The target is an HMA domain-containing protein with this sequence: MKNIILILMVSFLGLSMNAQEVKKNKNAQYTIEVNGNCKQCQKRIQKAALSVSGVKQASWSIETHRLKFILNEEKNTVVNVEKAIAKVGHDTEAVKANINDYDNLHTCCKYER

The binder is a nanobody, which starts from this sequence: QVQLQESGGGLVQAGGSLRLSCAASGSISSISRIGWYRQAPGKEREFVAAIFRDGETNYRDSVKGRFTISRDNAKNTVYLQMNSLKPEDTAVYYCAARELLRGRLYSYWGQGTQVTVSS

Modelled complex:
């Protein structure tokens, strides 16, 4: 009688605790507040946001002053979207429009600053 | 006018937790949004998280699932619970509020609180 001894090699694969680099989201969703009060503001704000590389959608609400947009974070940042909107005269949370850019707004888009 | 006072910053090891507080006072009835920005040395100030008057929240994508923003209306205080902290979260954290008056938005900023995450 041949006794076959089955040696179970329990290989404990070492789990390396790797600090994985967090990948940037190609479709990150953001909501920011933007000053403005009219349909011309809506068009201007949305156009400025969409002009930023990596912005895929941008919708600004006159009623709520909220801009909702989708950003590829491999291409750009939220602050650069804010800078583009400020460049066309509309204040954002972290970036104020320069006085010259604000002064170029139509009368219906001007507000106390 | 709105005044904002941050607290809760400090030094913590990677993987640890901190809770930041932002107490709002003054003319607070018109606040539309309170949130957090952060700035590391040599970098631009960046958005972290915000809570709107209607309870909508928004997060920087890199902090989703680790950070939670909440509000205690009785204390007029917004909290940022920061879990699973990483060295890249090291920054001065600023509370920021938006006030909506007569169709116009105004911004107010706190003085900042230092968060340092050591490896």
């Amino acid at each position: 009688m041949k006794n076959i001894i089955l040696i179970l090699m329990v290989s404990f694969l070492g789990l390396s605790m790797n600090a994985q680099e967090v990948k940037k989201n190609k479709n990150a969703q953001y909501t920011i507040e933007v000053n403005g009060n009219c349909k011309q503001c809506q068009k201007r704000i949305q156009k400025a946001a969409l002009s930023v590389s990596g912005v895929k959608q941008a919708s600004w609400s006159i009623e709520t002053h909220r801009l909702k947009f989708i950003l590829n974070e491999e291409k750009n940042t939220v602050v650069n979207v804010e800078k583009a909107i400020a460049k066309v005269g509309h204040d954002t949370e972290a970036v104020k429009a320069n006085i010259n850019d604000y002064d170029n707004l139509h009368t219906c888009c001007k507000y106390e600053r | 006018q709105v005044q904002l006072q941050e607290s809760g910053g400090g030094l913590v090891q990677a993987g640890g937790s901190l809770r930041l507080s932002c107490a709002a006072s003054g003319s607070i009835s018109s606040i539309s949004r309170i949130g957090w920005y952060r700035q590391a040395p040599g970098k631009e100030r960046e958005f972290v998280a915000a809570i709107f008057r209607d309870g909508e929240t928004n997060y920087r994508d890199s902090v989703k699932g680790r950070f939670t923003i909440s509000r205690d209306n009785a204390k007029n205080t917004v909290y940022l619970q920061m879990n699973s902290l990483k060295p890249e979260d090291t920054a001065v954290y600023y509370c920021a509020a938006r006030e909506l008056l007569r169709g116009r938005l105004y911004s107010y900023w706190g003085q900042g609180t230092q968060v340092t995450v050591s490896s």

The site centers on the target's strand residues A28 to V34, H65, R66 and K68. Around them lie loop residues such as N35, T92 to A94 and E112, and a helix carrying K83. The nanobody meets this surface with its framework and its three binding loops, CDR1 to CDR3. Residues are numbered sequentially along each chain, not by an antibody scheme. All structures and effects described here come from computation, and none has been measured in the laboratory. Each variant is made from, and compared with, the best design so far, called the parent sequence.

The first variant carries G103→P and L105→W in CDR3. The backbone of G103 hydrogen-bonds to target H65, and L105 lies against target E33, N35 and H65. The pair is predicted to weaken binding and is not kept. P103 contacts target E112 and forms a backbone hydrogen bond with it, while W105 spreads over target E33 to N35, D91 and T92. Neither holds on to H65, and binder E56 loses its hydrogen bond to target T31. These losses may outweigh the new contacts.

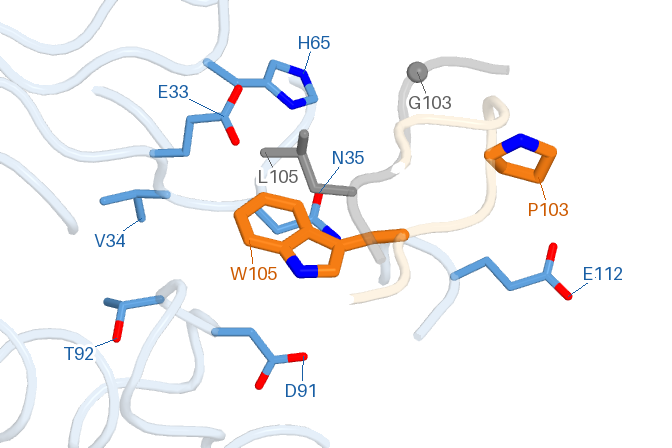
L105→W and G103→P near target E33, N35, H65 and E112, with old side chains in gray, new ones in orange and target residues in blue. These views use one predicted model apiece and draw its polar contacts as dashes; only those that persist from model to model count as bonds in the text.

In CDR2, F52→Q replaces a ring resting on target T31, E33 and R66. It comes with N58→T, at a residue that touches target Y30 and T31 and hydrogen-bonds to the backbone of Q29 and T31. The modelled interaction gets stronger, and this variant becomes the parent sequence. Q52 stays against R66 and adds a hydrogen bond to E33, while T58 keeps the packing but gives up the backbone bonds. An amide plausibly suits this charged patch better than a phenyl ring, though the mutations cannot be credited separately.

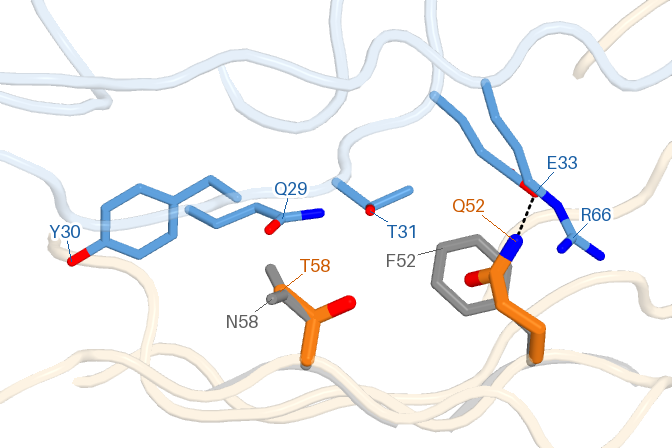
N58→T and F52→Q beside target Q29, Y30, T31, E33 and R66.

R33→H in CDR1 and R98→K in CDR3 alter arginines that both lie against target E33 and E93. Each hydrogen-bonds to the target backbone, and binder R33 also forms a salt bridge with E93. This variant is predicted to impair binding severely and is dropped. It has no reliable placement on the target, so its contacts cannot be read. Histidine is shorter and mostly neutral, and lysine lacks arginine's broad hydrogen-bonding head, so either could fit the acidic patch less well.

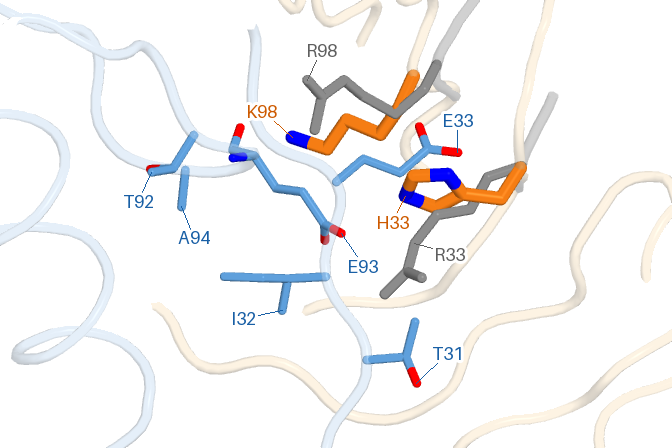
R33→H and R98→K laid onto the parent's pose, with target T31, E33, T92 and E93.

R98→L changes the same CDR3 arginine over target E33 and E93, while L100→I changes a residue that only grazes target H65. The combination is computed to be highly unfavorable, and the parent sequence stands. The model cannot settle on a bound arrangement. Removing a positive charge from beside the glutamates seems the likelier cause, but the isoleucine could also disturb the loop.

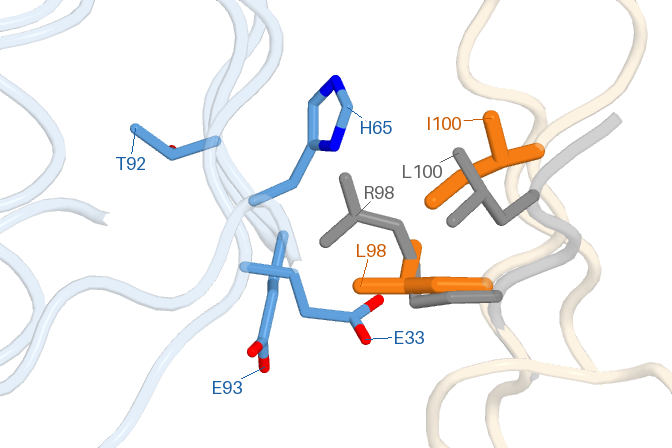
R98→L and L100→I superimposed on the parent's pose, near target E33, H65, T92 and E93.

The next variant joins Q52→I to L105→F. Q52 hydrogen-bonds to target E33 and leans on R66; L105 contacts target E33 to N35 and H65, with a backbone hydrogen bond to N35. Binding is predicted to weaken greatly, and neither mutation is retained. No dependable complex emerges. Isoleucine cannot replace the glutamine's hydrogen bond, and phenylalanine may fit poorly where leucine sits.

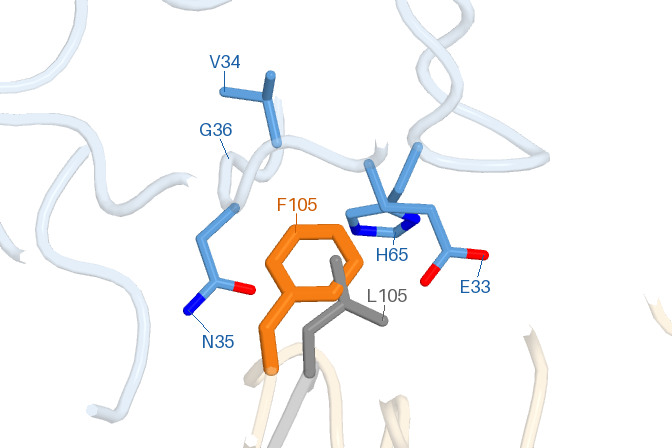
L105→F placed on the parent's pose among target E33, V34, N35, G36 and H65.

S32→H in CDR1 replaces a serine hydrogen-bonded to target E33, and D54→Q in CDR2 replaces the salt-bridge partner of target R66. The modelled interaction gets much weaker, so the parent sequence is unchanged. The variant's position on the target is uncertain. Neutral glutamine cannot preserve the charge pairing, and histidine may be too bulky for the serine's place.

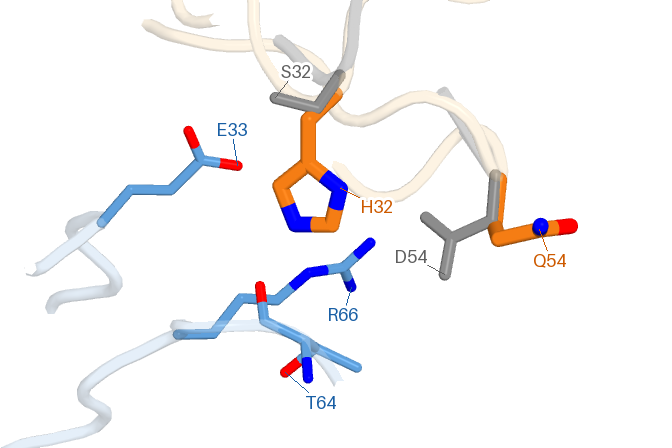
S32→H and D54→Q overlaid on the parent's pose, with target E33, T64 and R66.

Y59→I in CDR2 and L100→Q in CDR3 act at the rim, where Y59 brushes target Y30 and L100 brushes target H65. Together they are predicted to improve binding, and both enter the parent sequence. I59 remains marginal, and Q100 lightly touches target E33, T64 and H65. Elsewhere, binder S107 gains a hydrogen bond to the backbone of target E93, while binder R98 loses one to the backbone of target E33. The direct contacts explain little; a polar rim residue or a small adjustment of CDR3 may help.

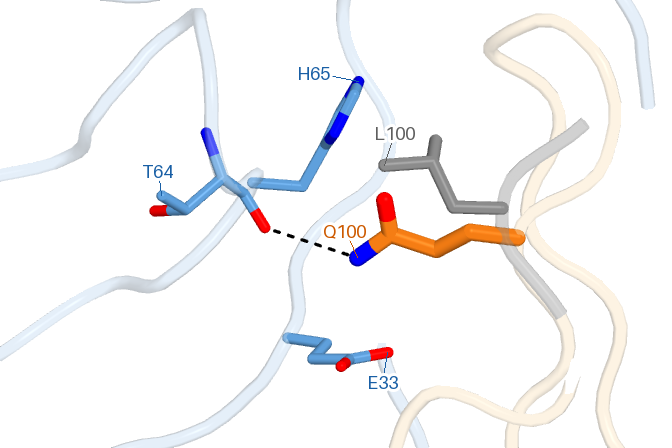
L100→Q next to target E33, T64 and H65.

R33→G is then paired with L105→F. Binder R33 lies on target E33, forms a salt bridge with E93 and bonds to the backbone of T31, while L105 sits against target N35 and H65. The result is computed to be strongly unfavorable and is discarded. There is no trustworthy bound structure, but glycine removes the whole arginine side chain, which probably costs an anchor. The phenylalanine may add to the damage.

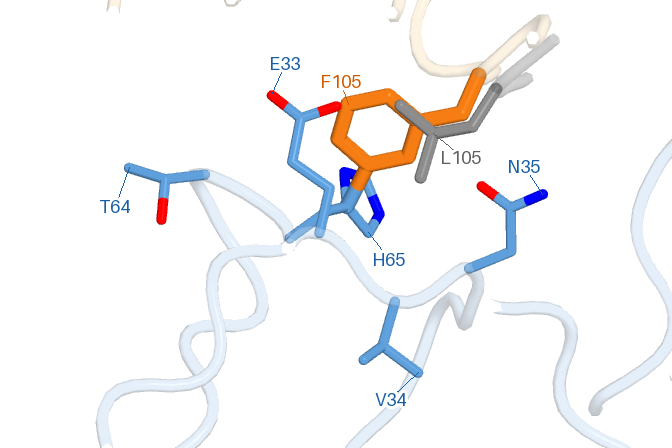
L105→F with target E33, V34, N35, T64 and H65.

At the same positions, R33→H and L105→D again replace the partner of target E93 and the leucine against target N35 and H65. This variant is predicted to weaken binding sharply and is not carried forward. Its contacts are unresolved because it cannot be placed with confidence. Losing a positive charge while adding a negative one would be expected to suit this acidic region poorly.

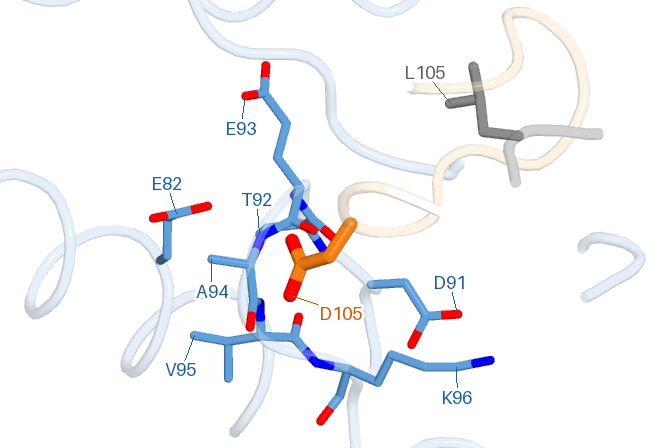
L105→D laid onto the parent's pose, with target E82 and D91 to K96 drawn.

Within CDR3, Q100→N shortens a residue that skims target E33, T64 and H65, and R104→Y replaces an arginine salt-bridged to target E112. The modelled interaction gets weaker, and the parent sequence stays. N100 just reaches H65, Y104 rests on target Y111 and E112, and binder Y106 gains a hydrogen bond to E112. These neutral contacts may not repay the lost salt bridge and the shorter reach at position 100.

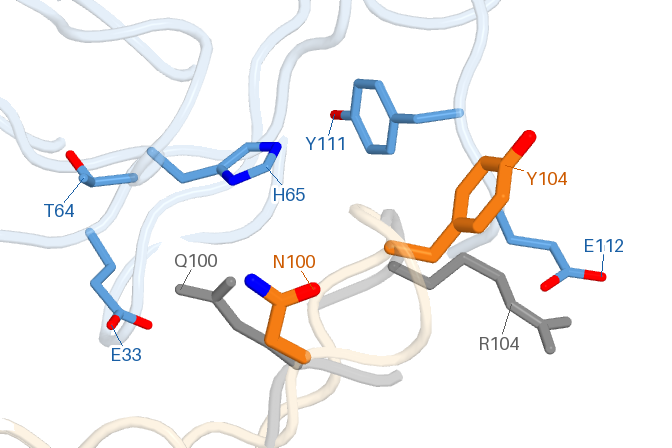
R104→Y and Q100→N near target E33, T64, H65, Y111 and E112.

Q52→L swaps out the amide bonded to target E33, and L105→F enlarges the side chain on target N35 and H65. The pair is predicted to impair binding greatly and is set aside. L52 still touches target R66 but makes no hydrogen bond to E33, and F105 covers E33, N35 and H65. Binder T58 trades its packing against target Y30 for a bond to the backbone of T31. The missing bond to E33 is a plausible cause, although every variant containing F105 has also fared badly.

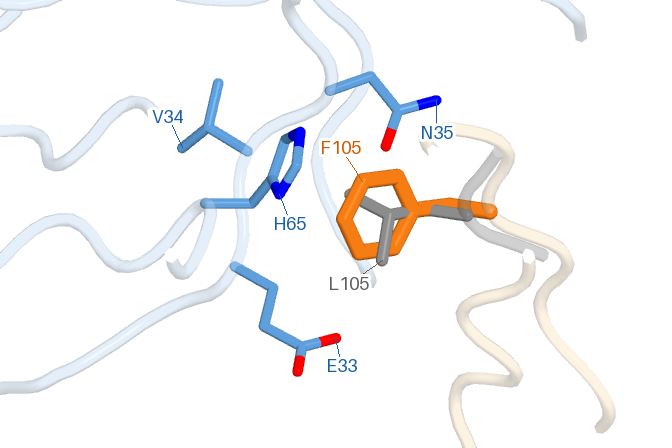
L105→F against target E33, V34, N35 and H65.

Q100→Y puts a ring at the lightly engaged position near target H65, and R104→M removes the charge paired with target E112. This is computed to be very unfavorable, leaving the parent sequence in place. Y100 presses on H65, and M104 touches E112 without a salt bridge. Hydrogen bonds from binder E56 to target T31 and from binder S107 to target E93 also disappear. Once more, added packing seems a poor exchange for polar contacts.

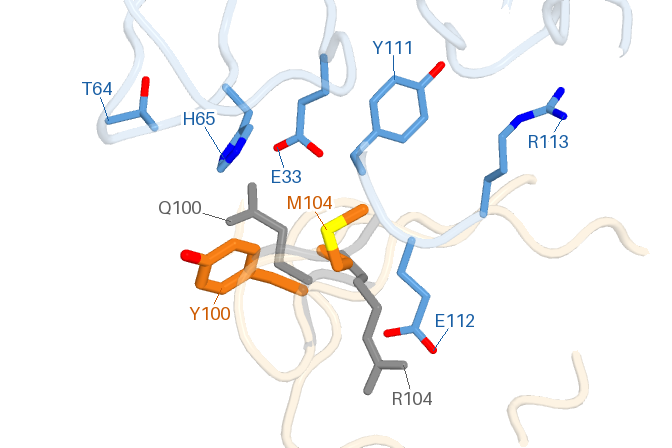
Q100→Y and R104→M with target E33, T64, H65 and Y111 to R113.

Q52→F and T58→N restore the starting residues at positions that now contact target E33 and R66, and target Y30, respectively. The reversal is predicted to weaken binding, so Q52 and T58 remain. F52 lies over target T31, E33 and R66 without the hydrogen bond, and N58 regains its bonds to the backbone of target Q29 and T31. This agrees with the earlier comparison and suggests that simply adding up hydrogen bonds is a poor guide.

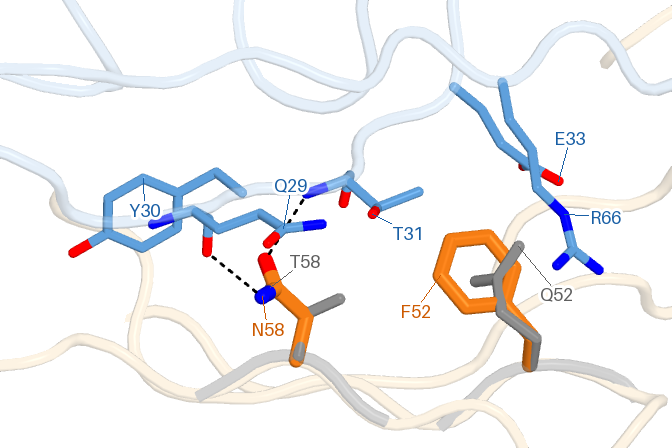
T58→N and Q52→F beside target Q29, Y30, T31, E33 and R66.

Another variant combines S32→T, at the serine bonded to target E33, with T58→N, at the threonine against target Y30. The modelled interaction gets far weaker, and the variant is dropped. T32 keeps the hydrogen bond, and N58 touches target Y30 and T31 while bonding to the backbone of Q29 and T31. These contacts do not account for so large a loss.

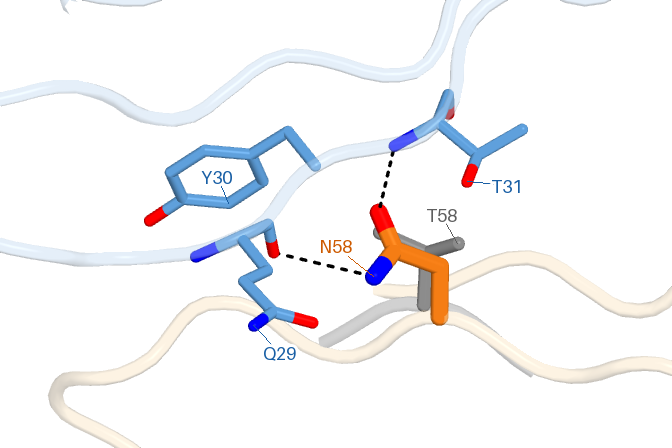
T58→N along target Q29, Y30 and T31.

T58→E places a charge at the position touching target Y30, and S107→R replaces the CDR3 serine bonded to the backbone of target E93. The mutations are predicted to impair binding heavily and are not adopted. No convincing bound arrangement is found. Either long, charged side chain may be hard to accommodate where a small hydroxyl-bearing one sits.

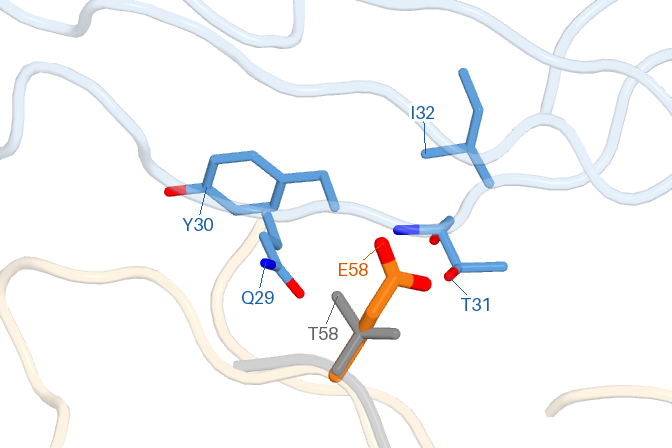
T58→E superimposed on the parent's pose, by target Q29 to I32.

Q52→D puts an acid at the position hydrogen-bonded to target E33, and L105→Q makes the residue against target N35 and H65 polar. The variant is computed to be strongly unfavorable, and the parent sequence is retained. The nanobody shifts on the target, and neither new residue holds a stable contact. Hydrogen bonds from binder Y37 to target E93 and from binder D61 to target Y30 are lost too. Repulsion between D52 and E33, loss of the leucine's packing, or both could drive the movement.

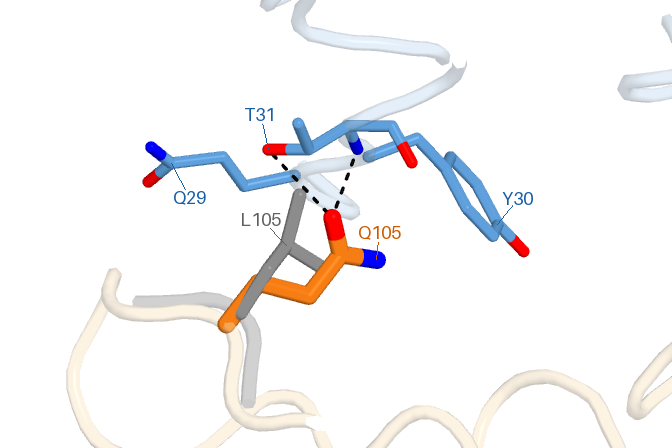
L105→Q with the parent binder laid onto the new pose, and target Q29, Y30 and T31 drawn.

The best design overall carries F52→Q, N58→T, Y59→I and L100→Q. It is predicted to bind much more strongly than the starting nanobody, with moderate confidence in the modelled interface.

Its sequence is: QVQLQESGGGLVQAGGSLRLSCAASGSISSISRIGWYRQAPGKEREFVAAIQRDGETTIRDSVKGRFTISRDNAKNTVYLQMNSLKPEDTAVYYCAAREQLRGRLYSYWGQGTQVTVSS

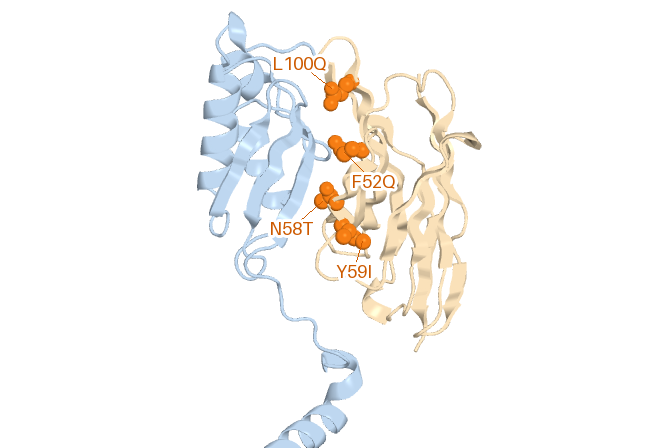
The whole final complex, with the target in pale blue, the binder in pale orange and the side chains that differ from the start as orange spheres.

The predictions favor a binder that matches this target's charges. At the center, target E33 and E93 are best met by arginines at binder positions 33 and 98, supported by hydrogen bonds from S32, Y37, Q52 and S107. Around them, binder D54 and E56 pair with target R66, binder E56 with target K68, binder E44 with target K83, and binder R104 with target E112. For packing, the favored design has leucine at 105 against target N35 and H65, and a compact threonine at 58 that joins binder F47 on target Y30. Binder I59 and Q100 are favored together at the rim, though they make little contact.

The predictions disfavor variants that replace the interface arginines, put a hydrophobic or acidic residue at 52, put an aromatic or polar one at 105, or enlarge the small residues at 32, 58 and 107. Because every variant changes two positions, these preferences are inferred from pairs, and they are best supported where several variants agree, as with keeping binder R33, Q52, R98 and L105.